The target was a DM13 domain-containing protein from Hyphomicrobiales.

Target sequence: MDEEIVGRGSFVGASGHTMSGGFMIRQGSKEALLEVSSNFFFDGAPAPWWAFGRKDEFDRDTLFAKLEHETGAQRATIPASIRIADFDTVILWCRAADVLLGTGAIERV

Starting binder: RENIRKVIKRTKDPKELLKAAQAHFDGDKRLFAKFEQWFLLLYEKGGKSPQKAMTITSEEFSEKHGVDFYNQ

Computed backbone of the complex, before any changes:
Amino acid sequence: MDEEIVGRGSFVGASGHTMSGGFMIRQGSKEALLEVSSNFFFDGAPAPWWAFGRKDEFDRDTLFAKLEHETGAQRATIPASIRIADFDTVILWCRAADVLLGTGAIERV
Amino acid sequence: RENIRKVIKRTKDPKELLKAAQAHFDGDKRLFAKFEQWFLLLYEKGGKSPQKAMTITSEEFSEKHGVDFYNQ
Repeated sequence: MDEEIVGRGSFVGASGHTMSGGFMIRQGSKEALLEVSSNFFFDGAPAPWWAFGRKDEFDRDTLFAKLEHETGAQRATIPASIRIADFDTVILWCRAADVLLGTGAIERV
Repeated sequence: RENIRKVIKRTKDPKELLKAAQAHFDGDKRLFAKFEQWFLLLYEKGGKSPQKAMTITSEEFSEKHGVDFYNQ
């Protein structure tokens, strides 16, 4: 019913990429929302996709949305099929190269 | 400026491919540096062939930044 913040954190780049800025995860009744803060910066890559993982270990079954903007505030819907509690990290993954682009450790609220 | 698909058919040298792509940027060094980073991500870190790396990078970069690699 009520949406609530269940996690937050900041991004760091991987594989030689620069990625920074904050995020929050807001849980709805079914779906959740990855809220990327206005200070977000990513230096670009082909086919960047959001996912979840444990530490740096990307879980391919959790790929859920393309990155829409390289900078600034944006949102991505996290499908109900993803149990966010099972993961400790937000992942940005390059689907074109199959490499890690960045991570954001989830601090539980 | 030569259509990048024709260059891909002619050579497998990543340096030659990048030089050919660079011609389509009309001296925009900052935009080309970003293109090169994408190409090397695919080629060096992603283990793609130079031709596949160039194909993917030129298509994504054309879509995102409007560079015409195909003279169309």

All structures and effects on binding described here were computed, not measured.

## Design 1

K34→Y + K45→R, both in the binder's third helix, decreased predicted affinity. Neither the starting binder nor this variant could be placed reliably on the target, so no contacts explained the difference. The starting binder remained the incumbent, the best design so far.

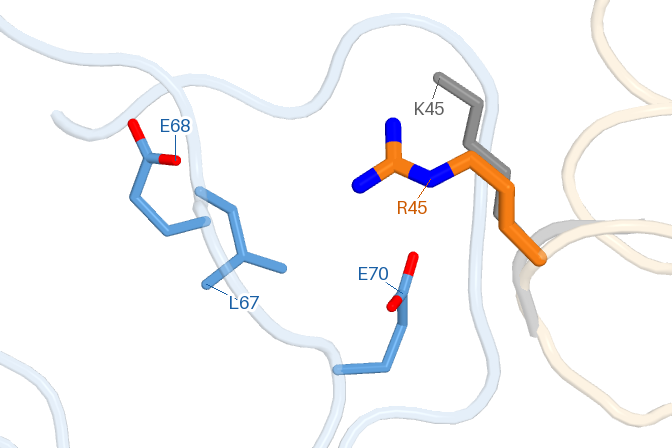
K45→R near target L67, E68 and E70, with the old binder laid onto the new pose (old side chain gray, new one orange, target residues blue). These views use one predicted model apiece and draw its polar contacts as dashes; the text goes by what most predictions agree on, which may be fewer bonds.

## Design 2

With L41→S, also in helix 3, predicted affinity fell. A small polar side chain replaced a hydrophobic one, but the binding mode stayed uncertain and the loss could not be traced to a contact.

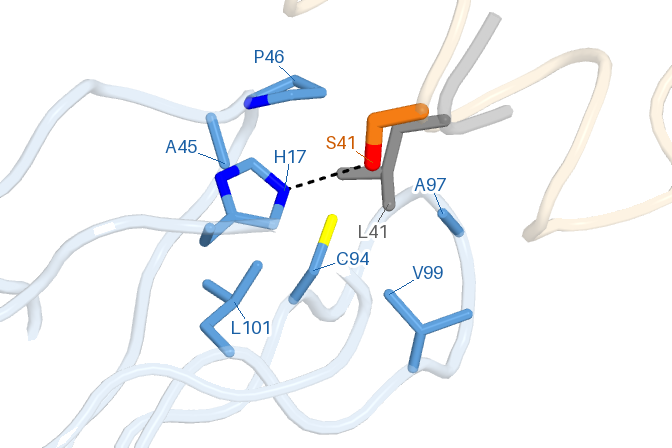
L41→S with target H17, P46, C94, A97 and V99.

## Design 3

K34→L + E60→I lowered predicted affinity. Charged residues in helices 3 and 4 became hydrophobic, again without yielding a trustworthy model of the complex.

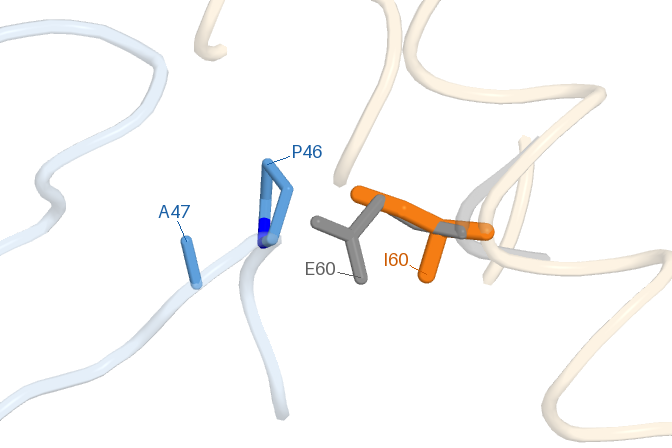
E60→I beside target P46 and A47.

## Design 4

K34→L + E36→K increased predicted affinity and became the incumbent. The binder now had a credible position on the target, yet L34 only grazed target D43 and K36 made no consistent contact, so direct interactions hardly explained the gain. Design 3 had also carried L34, which suggested that the accompanying edit mattered.

Other residues formed the interface. From helix 3, binder W38 lay against the target loop G44, A45 and P46, while L41 and L42 covered a largely nonpolar patch around target A97. From helix 4, binder K64 formed a salt bridge with target E70.

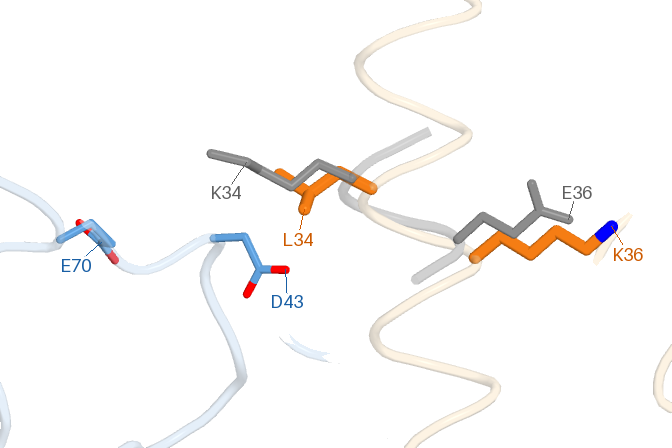
K34→L + E36→K with target D43 and E70.

## Design 5

E60→D caused a large decrease in predicted affinity. Binder E60 had rested against target P46, and with aspartate the placement became unreliable. Aspartate keeps the charge but is one methylene shorter, so it may have offered the proline ring less surface in this arrangement.

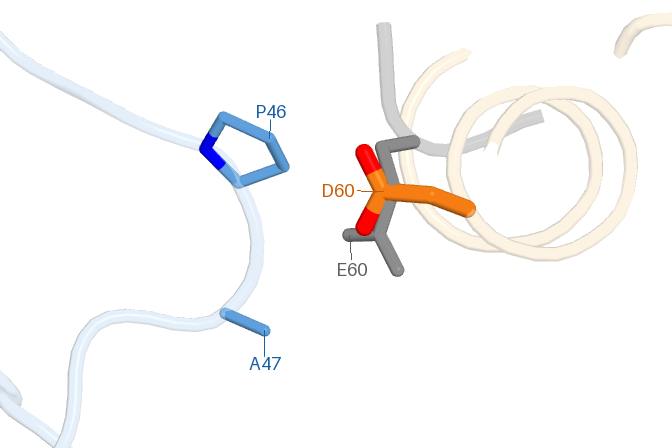
E60→D near target P46 and A47.

## Design 6

Predicted affinity dropped sharply with S62→A, in helix 4. The serine had made no lasting contact with the target, yet the variant lost its defined binding mode. The contacts did not account for this.

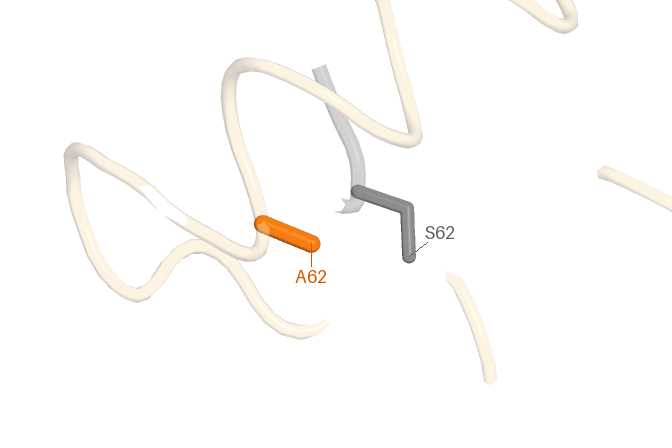
S62→A, with no target residue close enough to be drawn.

## Design 7

L41→F greatly decreased predicted affinity. The binder's leucine had nestled among target H17, C94, A97 and V99, whereas the phenylalanine variant had no dependable fit. Serine had also fared worse here, in the starting binder, so the site probably favored leucine's size and shape as well as its hydrophobicity.

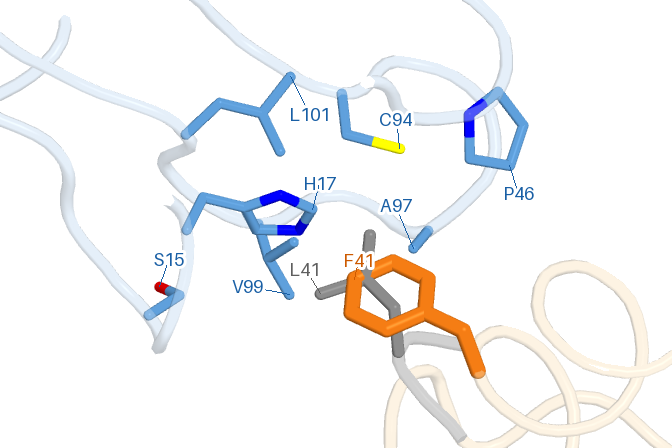
L41→F among target H17, P46, C94, A97 and V99.

## Design 8

After K45→S, predicted affinity was much lower. Binder K45 had leaned on target S15, and without it the complex was poorly defined. Lysine offers a long hydrocarbon stem as well as a charge, and serine removed both, so either could have mattered.

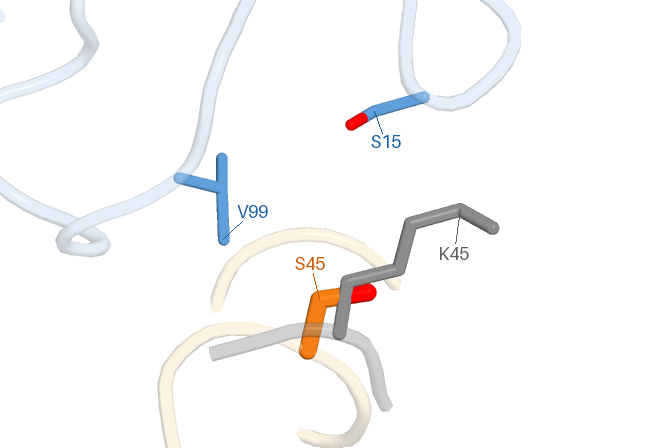
K45→S with target S15 and V99.

## Design 9

L42→Y + K64→Y brought a steep decrease in predicted affinity. Binder L42 had covered target A96 and A97, and K64 had paired with target E70. The tyrosines may have crowded the first site and could not supply a salt bridge at the second, but the variant's docking was too uncertain to separate these effects.

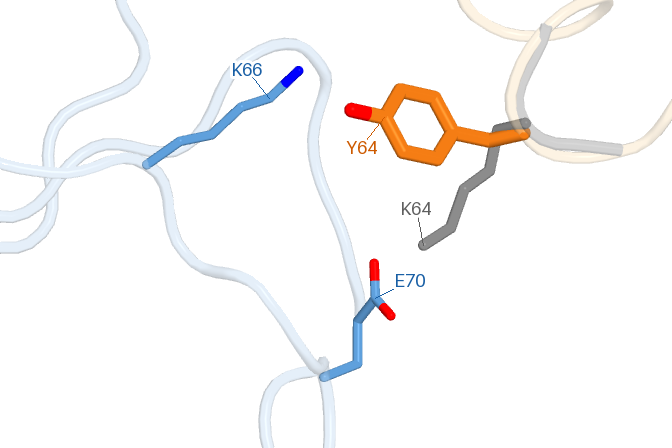
K64→Y near target K66 and E70, with the variant laid onto the earlier design's pose.

## Design 10

For W38→Y + L42→F, predicted affinity decreased. Binder W38 had spread across target G44, A45 and P46, whose minimal or compact side chains suit a broad, flat ring. Tyrosine offered a smaller face, while phenylalanine added bulk where L42 had met the target's alanines. Either change could have cost the binder its well-defined placement.

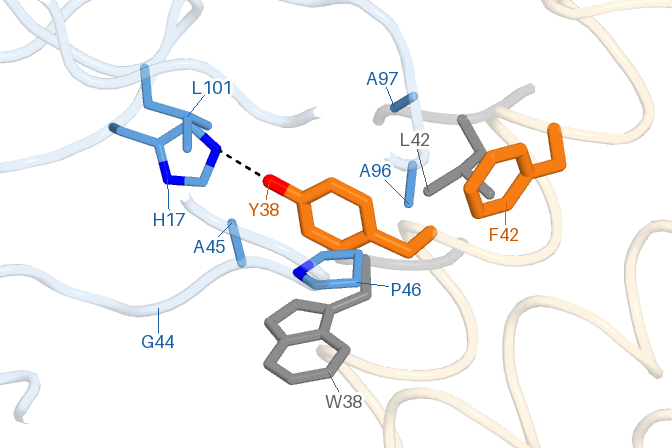
W38→Y + L42→F with target G44, A45, P46, A96 and A97.

## Design 11

Q37→M + G46→S, both in helix 3, decreased predicted affinity substantially. Binder Q37 had only brushed target G16, H17 and D43, and G46 had been just within reach of target A97 and V99. Such marginal contacts did little to explain why the variant no longer docked convincingly.

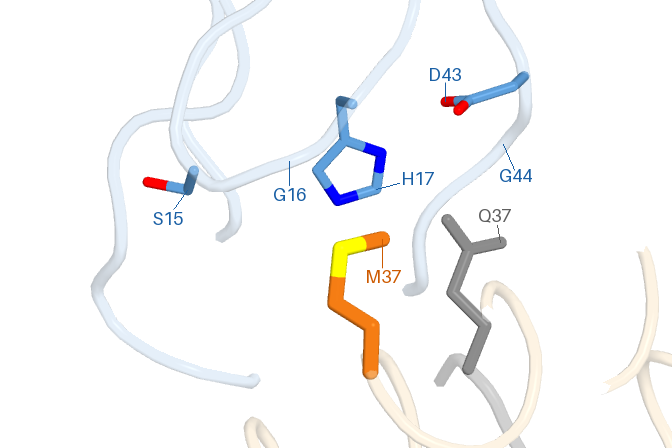
Q37→M near target G16, H17 and D43.

## Design 12

L34→K + K64→Q reduced predicted affinity. The first edit restored the starting lysine in place of a leucine that had skimmed target D43. The second removed the charge that had paired with target E70. The binding mode became uncertain, and neither edit could be singled out.

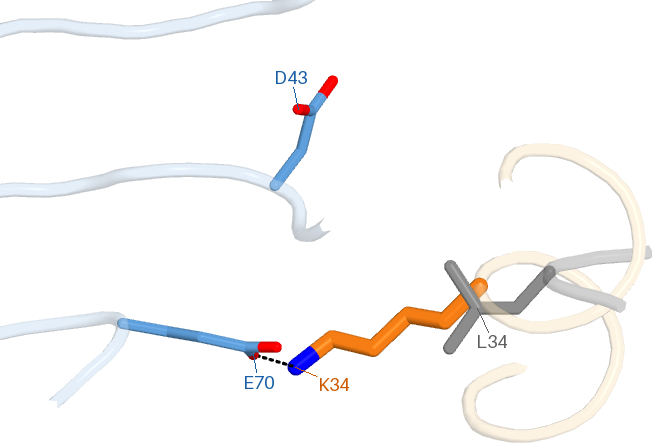
L34→K with target D43 and E70.

## Design 13

Q37→R + K45→E sent predicted affinity far below the incumbent's. Arginine replaced a glutamine at the interface's edge, and glutamate reversed the charge of the binder residue touching target S15. Added negative charge might have suited this acidic target poorly, though there was no reliable geometry to confirm it.

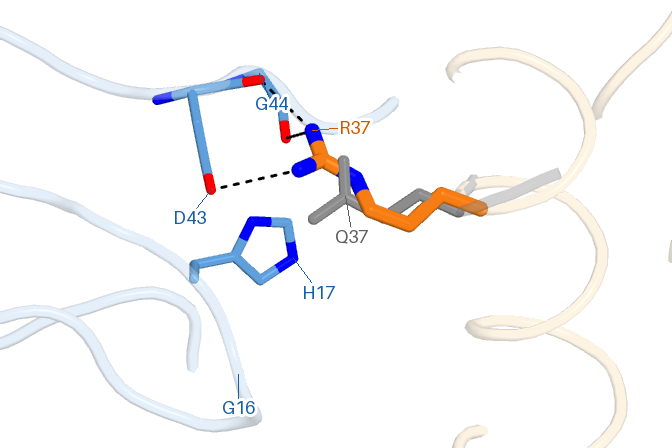
Q37→R near target G16, H17, D43 and G44.

## Design 14

With L41→T + K45→E, the decrease in predicted affinity was large, and the binder's position was again unresolved. Threonine is shorter and more polar than leucine, and probably could not fill the space beside target C94, A97 and V99. However, K45→E had also featured in design 13 and could have contributed. The incumbent was still design 4.

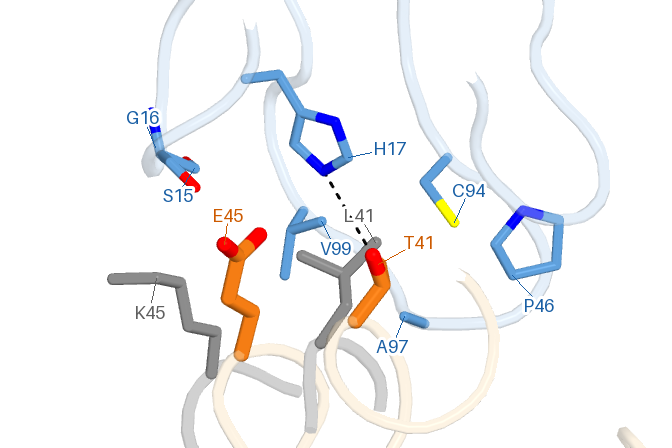
L41→T + K45→E with target S15, H17, C94, A97 and V99.

## Design 15

E60→D + K64→F produced a large increase in predicted affinity and became the incumbent. The binder shifted on the target. Where E60 had rested on target P46, D60 now hydrogen-bonded to the backbone of target A47 and formed a salt bridge with target K66. Position 64 gave up its salt bridge, and the new phenyl ring lay against target P48, L67, H69 and E70.

The shift extended beyond helix 4. Binder L41 left target H17 and V99 and gained P46, K45 left target S15, and binder K48 and I56 reached target A96.

E60→D alone had been strongly unfavorable in design 5, so its effect depended on context. Plausibly, F64 seated the helix where the shorter aspartate could find polar partners. K64→F was never tried alone, however, so the gain belonged to the pair.

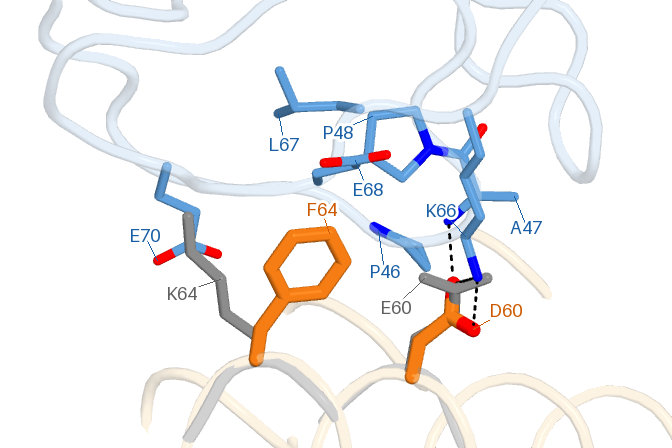
E60→D + K64→F with target A47, P48, K66, L67 and E70, the old binder laid onto the new pose.

## Design 16

F64→L + H65→L decreased predicted affinity steeply and left the complex ill defined. The binder lost both the ring spanning target P48, L67, H69 and E70 and the hydrogen bond from H65 to target E70. Leucine has no flat aromatic face and no side-chain hydrogen-bond donor, so either loss could have been responsible.

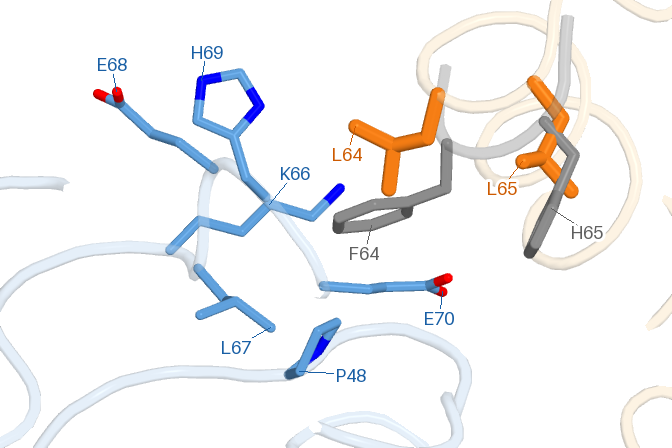
F64→L + H65→L near target P48, L67, H69 and E70, with the variant laid onto the earlier design's pose.

## Design 17

Predicted affinity increased greatly with K48→L, in the binder loop after helix 3, and this design became the incumbent. Both side chains touched target A96, and binder L41 even lost its contact with target A97, so the gain did not come from new partners. More likely, leucine matched the alanine's methyl group better, without bringing a charge to a nonpolar surface.

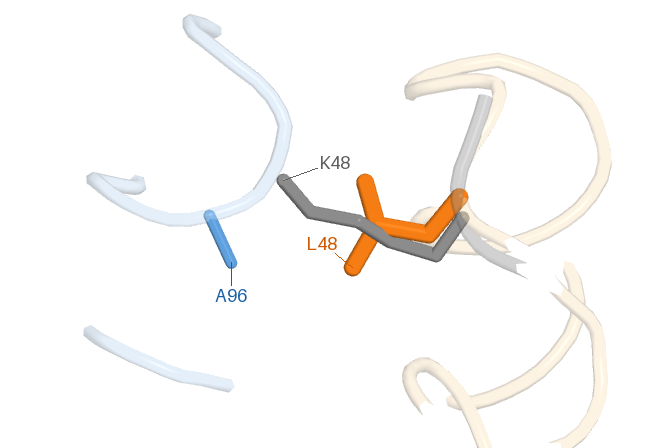
K48→L beside target A96.

## What the predictions favor

Design 17 was the best overall, with far higher predicted affinity than the start and a confidently modelled interface. It carried K34→L + E36→K + K48→L + E60→D + K64→F.

Final binder: RENIRKVIKRTKDPKELLKAAQAHFDGDKRLFALFKQWFLLLYEKGGLSPQKAMTITSEDFSEFHGVDFYNQ

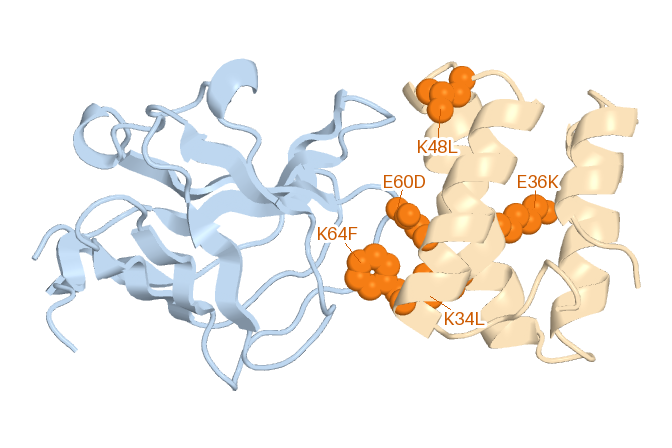
The final complex, with the target pale blue, the binder pale orange and side chains that differ from the start as orange spheres.

The predictions favored nonpolar cover for two neighboring target loops. Binder W38 supplied a broad ring over target G44, A45 and P46. Leucines did much of the rest, with L41 on target P46, L42 on P46, A96 and A97, and L48 on A96. The long side chain of binder K45 reached target V99.

On helix 4, they favored an aromatic residue with polar neighbors. Binder F64 lay across target P48 and the loop from L67 to E70, and H65 hydrogen-bonded to E70. The acidic binder residues D60 and E63 paired with target K66, and D60 also engaged the A47 backbone.

The changes to avoid, by these predictions, were aromatic or small polar residues at binder position 41, serine at 45, alanine at 62, and aspartate at 60 while lysine remained at 64. Aromatics at 42, tyrosine at 38, glutamate at 45 and leucines at 64 and 65 were also disfavored, though only ever alongside another edit.